Mutating a minibinder against a Bacillaceae acetyltransferase

The target, an acetyltransferase from Bacillaceae: MQVTQVTNKLQWEKVCQIRKEVFVEEQEVPLSDEFDKHDQDPNTKHILIEIDNQPAATGRIRIVDGKGKLERICVSLSFRKKGLGKLIVKNLEAIARDKNALAVFLHGQTHAEGFYQSLNYQTVSDVFIEDGIPHIVMEKNLE

The starting design, an 85-residue minibinder: MTRKEEINEYKKTILELLKAGKVEAFNSEMFELMQFLKNEDGQVSEEDRKELDYLWEQFLKYFEEQEKKSGKKRKKKKSSSNLVE

The predicted pose of the binder on its target:
């Protein structure tokens, strides 16, 4: 198992493959909406997990108002239920600490609330509807 | 080639890929351009940032135009949903 911060084209294309499989194909997000300008911001950092050189999981982080915003966290279908989501979140939190952020946060669908609560995230908003889907903001203080 | 000439070649390639609807190749070439623009400190100058911003504006305009032609209203997913289980 290989966990890397993305620095080259081959790693980036593997990130794109996972995000396309999960968000575009499985969740039916339009391809034109899945990738955005933050992907090509030099301050955005991407984590890639590979198993036997196959792309398995990814996530990205950017600093927003001094906090690390976690985005685009996904695990390829074939690699689910193996703790890779937790490993992505922990690696993104490490990046936030290295950048001296005192907290991380995310906007997530309500079905993932329990997963993030198990990682010591707290819900800090009411449920809100965005594009017809219930969402919450979750936050974790770093030390 | 000069640095300015290389940037212009990246821009031409990226815009051709966009016009052809090749979103994955567009995205890969945008990553390569960003890596080319980074200085030794891992930063991109404000001037060079404008090149990346321009190209993303063209990306958004292209898909807005495609939506007009199809009559389809695009639905955005703003949350960073994850499938962690």
């Amino acid at each position: 198992m290989q966990v890397t911060q993305v620095t080259n084209k081959l790693q980036w294309e593997k990130v794109c493959q996972i995000r396309k499989e999960v968000f575009v194909e499985e969740q039916e997000v339009p391809l034109s909406d899945e990738f955005d300008k933050h992907d090509q911001d030099p301050n955005t950092k991407h984590i890639l997990i590979e198993i036997d050189n196959q792309p398995a999981a990814t996530g990205r982080i950017r600093i927003v108002d001094g906090k690390g915003k976690l985005e685009r966290i996904c695990v390829s279908l074939s690699f689910r239920k193996k703790g890779l989501g937790k490993l992505i979140v922990k690696n993104l939190e490490a990046i936030a600490r290295d950048k001296n952020a005192l907290a991380v946060f995310l906007h997530g669908q309500t079905h993932a609330e329990g997963f993030y609560q198990s990682l010591n995230y707290q819900t800090v908003s009411d449920v809100f509807i965005e594009d017809g889907i219930p969402h919450i903001v979750m936050e974790k203080n770093l030390e | 080639m000069t640095r300015k000439e290389e940037i212009n070649e990246y821009k031409k390639t990226i815009l051709e890929l966009l016009k052809a609807g090749k979103v994955e190749a567009f995205n890969s070439e945008m990553f390569e351009l960003m890596q080319f623009l980074k200085n030794e400190d891992g930063q991109v100058s404000e001037e060079d940032r404008k090149e990346l911003d321009y190209l993303w504006e063209q990306f958004l305009k292209y898909f807005e135009e495609q939506e007009k032609k199809s009559g389809k209203k695009r639905k955005k997913k703003k949350s960073s949903s994850n499938l962690v289980e």

The site spans several parts of the target. The binder's second helix lies along target residues Val6 to Lys20 and reaches the loop carrying Gln40 and Pro42. Its third helix meets the target between Ser32 and Asp41, and its tail runs past target Glu71, His107 and Phe115.

Every verdict on binding here comes from computation on a predicted structure, and nothing is measured. Each round mutates the parent, meaning the best design so far, and is compared with it.

1. What happens with Glu32 to Gln, Lys77 to Gln, Val84 to Leu and Glu85 to Asp? Binder Glu32 rests against target Lys9. In the tail, Lys77 meets target Val29, Val84 meets Gly85 and Phe115, and Glu85 makes only glancing contacts. Result: predicted binding is about the same, and the parent stays. Gln77 moves to target Glu34 and Asp85 forms a backbone hydrogen bond with target Lys81, while Gln32 and Leu84 sit more loosely. The gains and losses may cancel.

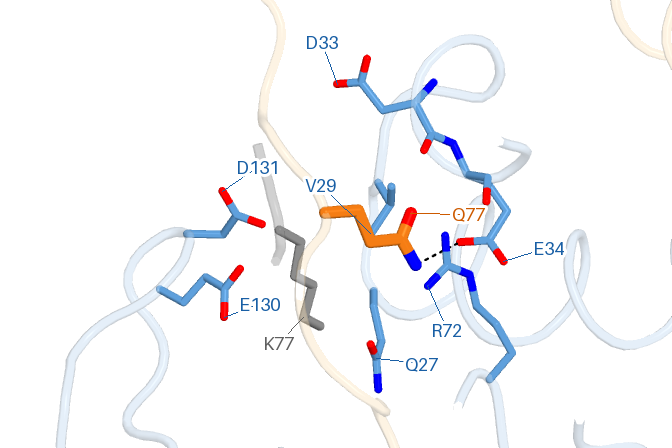
Lys77 to Gln near target Val29, Asp33 and Glu34, with the old side chain in gray, the new one in orange and target residues in blue. Dashes in these pictures mark polar contacts in a single prediction; a bond that most other predictions lack is treated as absent in the text.

2. How does the design respond to Asn27 to Leu, Lys75 to Arg, Leu83 to Ser and Glu85 to Arg? Asn27, in the second helix, touches target Trp12 and Phe35 and hydrogen-bonds to Gln40. The three tail residues only brush the target. Result: the variant is a better predicted binder and becomes the parent. Leu27 lies against target Cys16 and Phe35, with a backbone hydrogen bond to Trp12, and Arg75 forms a salt bridge with target Glu28. Ser83 and Arg85 make light contacts, and binder Ser79 lets go of target His135. A nonpolar side chain in a nonpolar patch and a new charge pair are both plausible gains, but neither is tested alone.

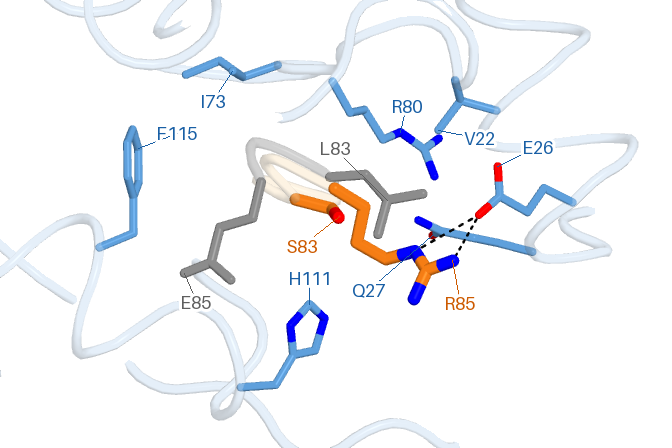
Leu83 to Ser and Glu85 to Arg, with target Gln27, Ile73, Arg80, His111 and Phe115.

3. What does Trp56 to His do? This large ring on the third helix lies against target Phe35, Asp36, Lys37 and Gln40. Result: the mutation is predicted to stabilize the complex and is carried forward. His56 keeps only the contacts with Asp36 and Lys37. Binder Phe59 gains target Leu31, Ser81 gains a hydrogen bond to target Gln109, and Arg49 trades its salt bridge with target Asp41 for a hydrogen bond to the Gln40 backbone. A smaller, more polar ring may suit its charged neighbors and let the helix settle.

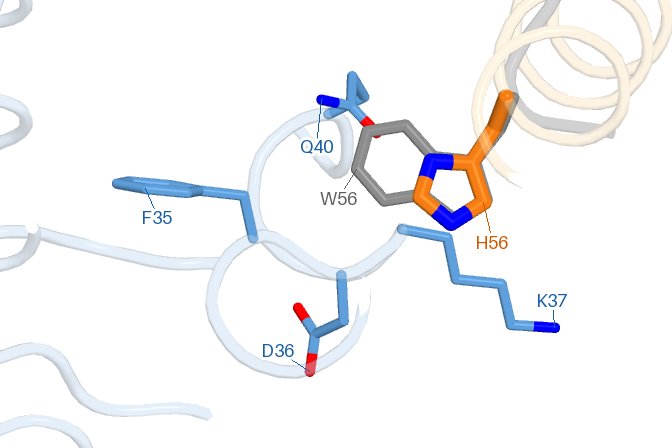
Trp56 to His beside target Phe35, Asp36, Lys37 and Gln40.

4. Does Lys12 to Asn matter? This position in the binder's first helix has no lasting contact with the target. Result: predicted binding hardly changes, and the parent is kept. Asn12 also stays clear of the target, which probably explains the indifference.

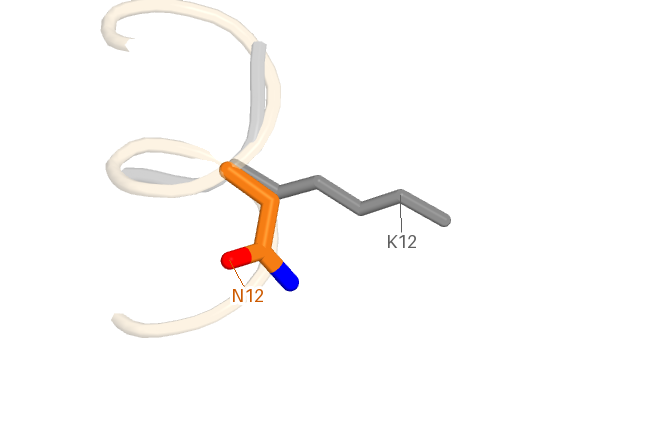
Lys12 to Asn, with no target residue close enough to be drawn.

5. What about Met34 to Asp? Met34 extends from the second helix onto target Gln40 and Pro42. Result: the variant is expected to be a far weaker binder and is dropped. Asp34 still touches Gln40 but loses Pro42, and binder Met30, Lys38 and Gln43 all lose contacts with the same loop. Methionine's long nonpolar chain probably holds this region together. Aspartate is too short to cover the proline, and it brings negative charge toward a loop that already carries Asp39 and Asp41.

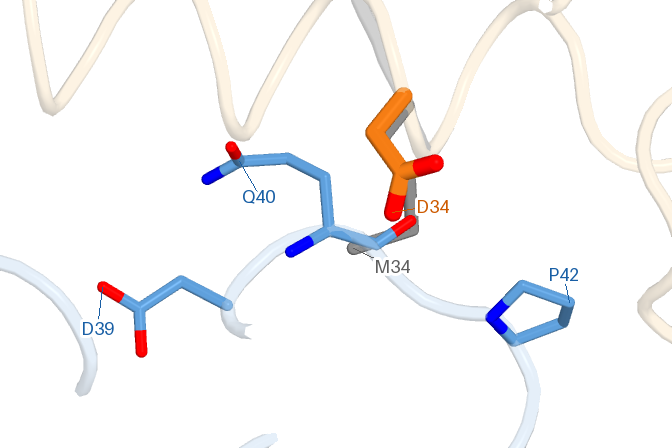
Met34 to Asp beside target Asp39, Gln40 and Pro42.

6. How do Leu27 to Thr, Ser28 to Ala, Glu32 to Arg and Val84 to Ser fare together? Leu27 meets target Trp12, Cys16 and Phe35, and Ser28 touches Lys9 and hydrogen-bonds to Glu13. Glu32 also rests on target Lys9, while Val84 lies against Ile73 and Phe115. Result: the set is predicted to destabilize the complex, so the parent stays. The binder shifts on the target. Thr27 gains a hydrogen bond to Trp12 but loses Cys16, Ala28 cannot bond to Glu13, Arg32 puts a positive charge beside Lys9, and Ser84 disengages. Any of these could contribute.

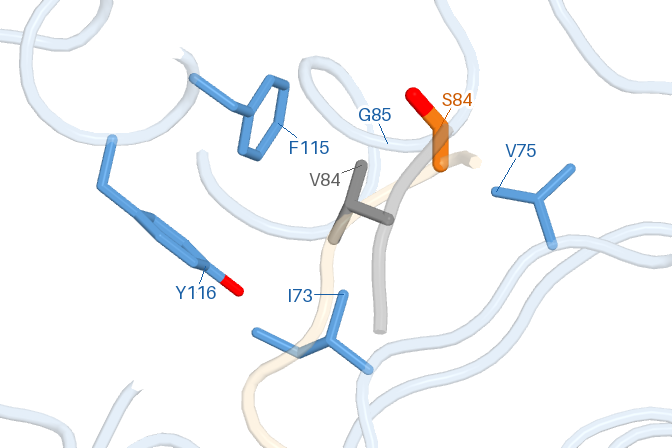
Val84 to Ser near target Ile73, Val75, Phe115 and Tyr116.

7. What follows from Leu27 to Ile, Phe31 to Leu, His56 to Tyr and Leu60 to Thr? Leu27 occupies the patch at target Cys16 and Phe35, and Phe31 spans target Val6 through Lys9 as well as Trp12. On the third helix, His56 meets target Asp36 and Lys37, and Leu60 grazes Ser32. Result: this is a much poorer predicted binder and is discarded. The prediction finds no reliable placement, so there are no new contacts to read. Losing the broad ring at 31 and enlarging the ring at 56 are both suspects, though neither is isolated.

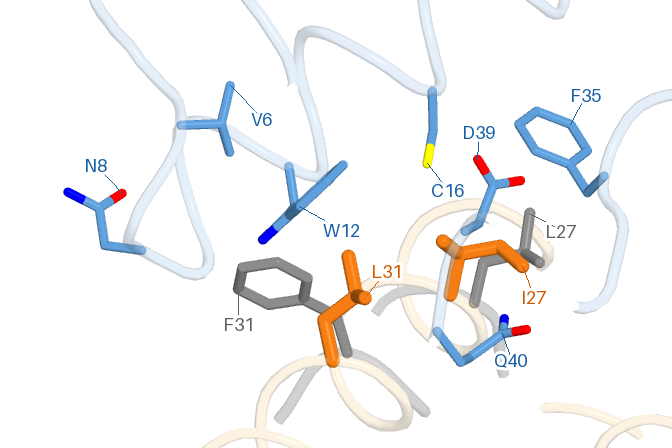
Phe31 to Leu and Leu27 to Ile, with target Val6, Asn8, Trp12, Cys16 and Phe35.

8. What comes of Leu27 to Asn, Met30 to Pro, Met34 to His and Gln35 to Trp? All four are in the second helix. Leu27 meets target Cys16 and Phe35, both methionines touch Gln40, Met34 also covers Pro42, and Gln35 hydrogen-bonds to the target's Thr7 backbone. Result: the combination is predicted to destabilize the complex greatly and is rejected. How the binder would sit is uncertain. Proline tends to break helices, and Met34 has already proved sensitive, so either change could be responsible, as could the other two.

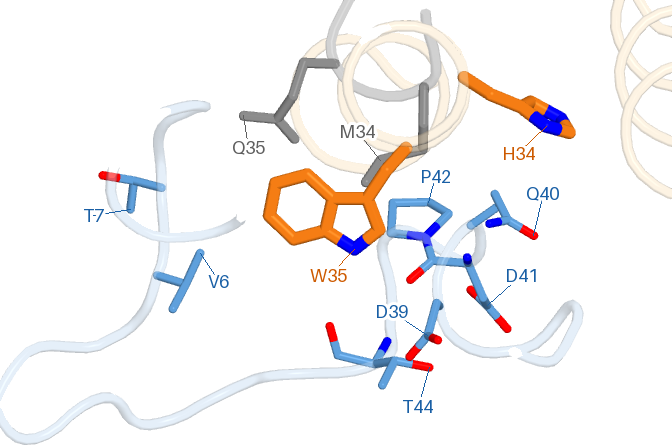
Gln35 to Trp and Met34 to His, laid onto the parent's pose near target Thr7, Gln40 and Pro42.

9. What is the effect of Glu24 to Met, Lys38 to Leu, Ser79 to Lys and Ser83 to Phe? Glu24 forms a salt bridge with target Lys20, and Lys38 leans on Pro42. In the parent's tail, Ser79 has a backbone hydrogen bond to target Arg72, while Ser83 touches Phe23 and bonds to Gln27 and Ile73. Result: the variant is expected to bind about as well as the parent, which stays. Met24 lies against target Cys16 and Lys20, Leu38 keeps Pro42, Lys79 moves to Asp131, and Phe83 makes only faint contact. New packing may offset the lost polar bonds.

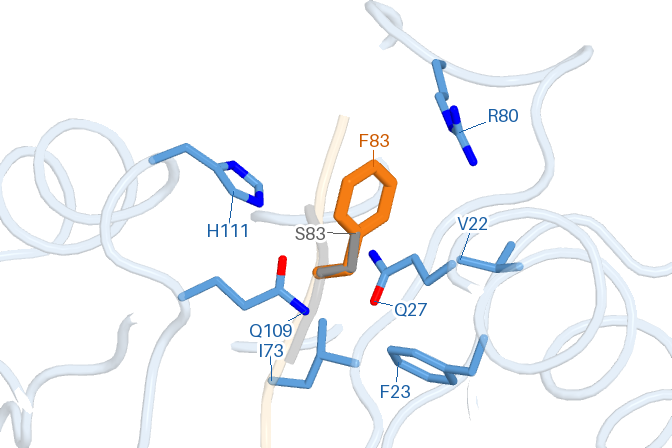
Ser83 to Phe among target Phe23, Gln27, Ile73 and His111.

10. Where do Glu29 to Leu, Ser79 to Asp, Val84 to Asn and Arg85 to Asn lead? Glu29 pairs with target Lys9. In the tail, Ser79 bonds to target Arg72, Val84 meets Ile73 and Phe115, and Arg85 rests on Arg80. Result: predicted stability is essentially unchanged, and the mutations are not kept. Leu29 leaves the interface, but binder Glu32 takes over the salt bridge to Lys9, which may compensate. All three new tail residues touch only lightly, suggesting that these positions are forgiving.

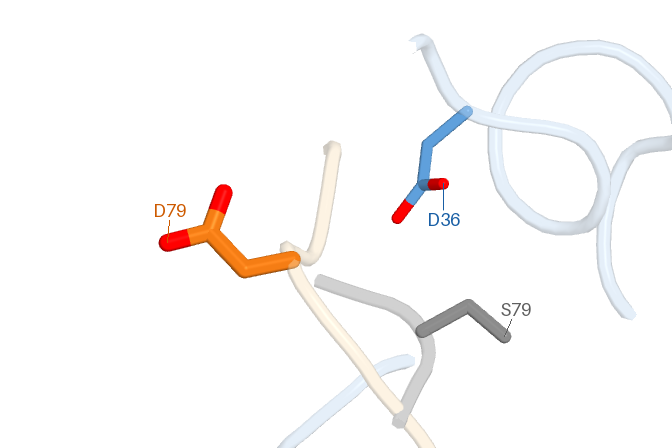
Ser79 to Asp, with the old binder laid onto the new pose and target Asp36 drawn.

11. What does Gln35 to Leu change? Gln35 reaches from the second helix to hydrogen-bond with the backbone of target Thr7. Result: the predicted binding stays level, and the parent remains. Leu35 just grazes target Thr7 and Asn8, and binder Phe31 loses Thr7 and Lys9. The hydrogen bond seems dispensable, perhaps because water competes for it at the edge of the site.

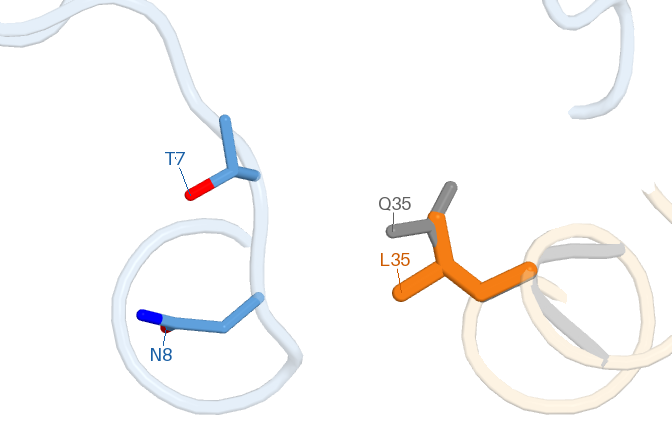
Gln35 to Leu beside target Thr7 and Asn8.

12. And Phe31 to Tyr? The ring of Phe31 covers target Val6, Thr7, Asn8, Lys9 and Trp12. Result: the variant is neither a better nor a poorer predicted binder and is set aside. Tyr31 keeps all of these but Thr7 and adds a hydrogen bond to the Asn8 backbone, while binder Gln35 loses its bond to Thr7. Either aromatic ring appears to serve, with one hydrogen bond exchanged for another.

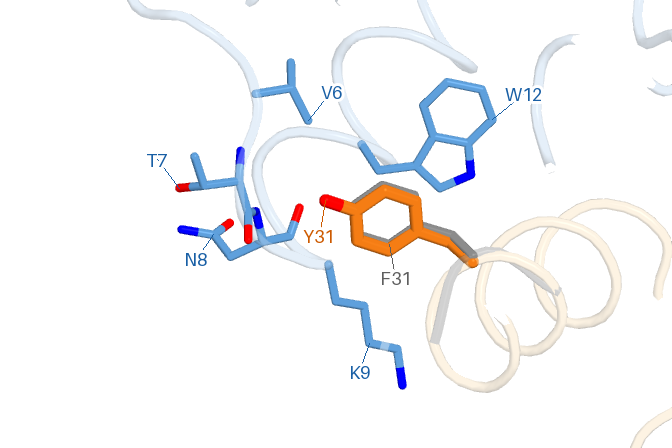
Phe31 to Tyr against target Val6, Thr7, Asn8, Lys9 and Trp12.

13. How does Glu24 to Asp compare? Glu24, early in the second helix, makes the salt bridge to target Lys20. Result: no real change in stability is predicted, so Glu24 stays. Asp24 keeps the bridge, probably because the flexible lysine can reach a shorter partner. Tail residues Ser81 and Asn82 lose hydrogen bonds at no evident cost.

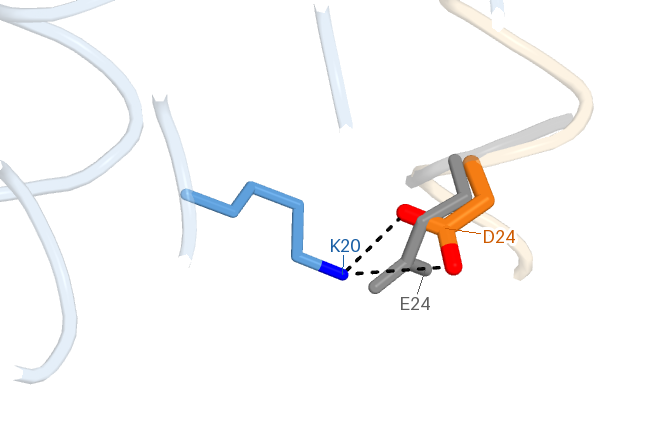
Glu24 to Asp beside target Lys20.

14. What happens with Leu27 to Ile, Lys38 to Pro, Lys77 to Ala and Val84 to Trp? Leu27 touches target Cys16 and Phe35, and Lys38 touches Pro42. In the tail, Lys77 meets target Asp131, and Val84 meets Ile73 and Phe115. Result: the variant is expected to be a weaker binder and is not carried forward. Ile27 lies against target Trp12 and Phe35 but misses Cys16, Pro38 keeps Pro42, and Ala77 makes only passing contacts. Trp84 spreads over target Ile73, Val75, Gly85, Phe115 and Tyr116, yet that extra coverage does not rescue the set. Branching near the backbone at 27 or a stiffer loop at 38 may be the cost.

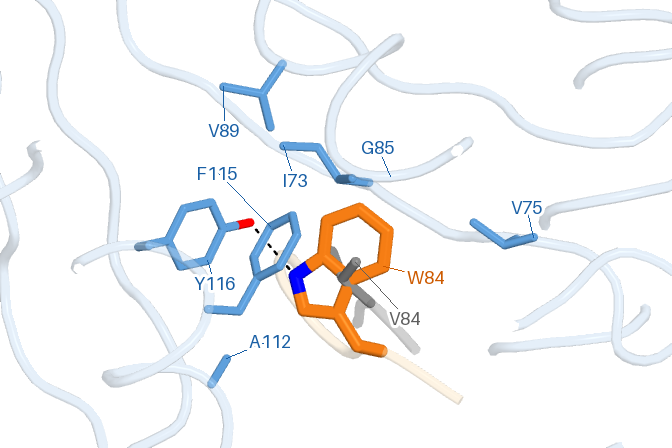
Val84 to Trp among target Ile73, Val75, Gly85, Phe115 and Tyr116.

15. What does Val23 to Thr do? Val23, in the second helix, makes a nonpolar contact with target Leu31. Result: predicted binding holds steady, and the parent is retained. Thr23 has a similar shape but is more polar, and it only skims Leu31. This contact probably contributes little.

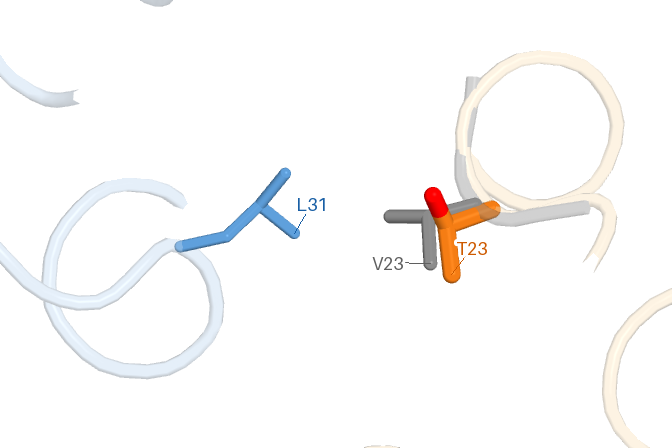
Val23 to Thr beside target Leu31.

16. What about Arg49 to His? Arg49 reaches from the third helix to bond with the backbone of target Gln40. Result: the complex is predicted to be about as stable as before, and Arg49 stays. The shorter His49 only brushes target Gln40, Asp41 and Pro42, so the arginine's hydrogen bond appears optional.

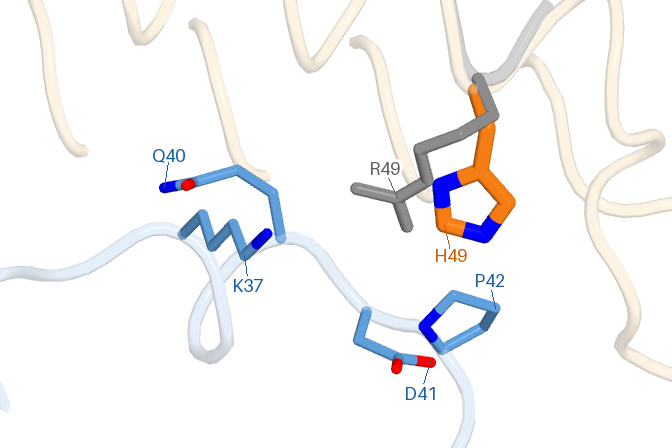
Arg49 to His near target Gln40, Asp41 and Pro42.

17. How do Val23 to Ile, Glu24 to Ile, Leu27 to Lys and Gln43 to Met play out? Val23 touches target Leu31, Glu24 pairs with Lys20, and Leu27 meets Cys16 and Phe35. Gln43, in the loop after the second helix, hydrogen-bonds to target Asn43. Result: the variant is a poorer predicted binder, and the parent stays. Ile23 keeps Leu31, Ile24 lies against target Cys16 and Lys20, and Met43 loses the hydrogen bond. Lys27 keeps Phe35 and gains a salt bridge to target Asp39 and a hydrogen bond to Gln40, but leaves Cys16. Placing a charge beside this nonpolar patch may cost more than those bonds return, though the other mutations could share the blame.

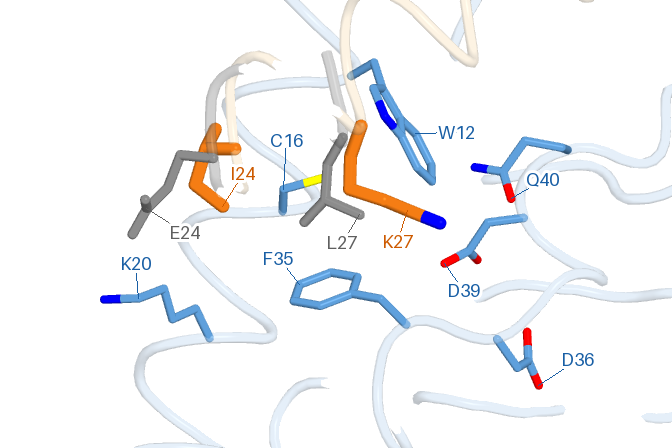
Leu27 to Lys and Glu24 to Ile, with target Trp12, Cys16, Lys20, Phe35, Asp39 and Gln40.

The best design overall is the one from round 3, carrying Asn27 to Leu, Trp56 to His, Lys75 to Arg, Leu83 to Ser and Glu85 to Arg. It is a far better predicted binder than the start, and its interface is modelled with confidence.

Its sequence: MTRKEEINEYKKTILELLKAGKVEAFLSEMFELMQFLKNEDGQVSEEDRKELDYLHEQFLKYFEEQEKKSGKKRRKKKSSSNSVR

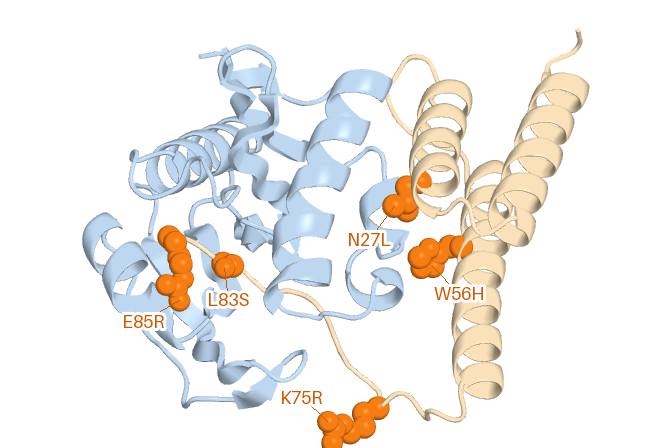
The whole final complex, with the target in pale blue, the binder in pale orange and the side chains that differ from the start as orange spheres.

So what does this target want? The predictions favor a well-packed second helix. The clearest evidence is at binder position 34, where methionine covers target Gln40 and Pro42 and aspartate is very costly. Position 31 takes an aromatic ring, Phe or Tyr, against target Val6 and Trp12. Position 27 appears to prefer leucine against target Cys16 and Phe35. Every variant that replaces that leucine fares worse, though always with other mutations present.

On the third helix, the predictions favor histidine over tryptophan at 56, beside target Asp36 and Lys37. Binder Phe59 and Phe63 cover target Leu31 and Ser32 but are untested. Acidic binder residues complement target Lys9 and Lys20, with some freedom in their length and position, while positions 23, 35 and 49 each tolerate a substitution that loosens their contact. The tail makes many contacts, especially through Ser81 and Asn82, yet several of them shift or vanish with little predicted effect.

Above all, the predictions argue against a short acidic side chain at 34. With less certainty, because the evidence comes from combined mutations, they also discourage proline within the second helix, a nonaromatic residue at 31, a polar or beta-branched one at 27, and a positive charge facing target Lys9.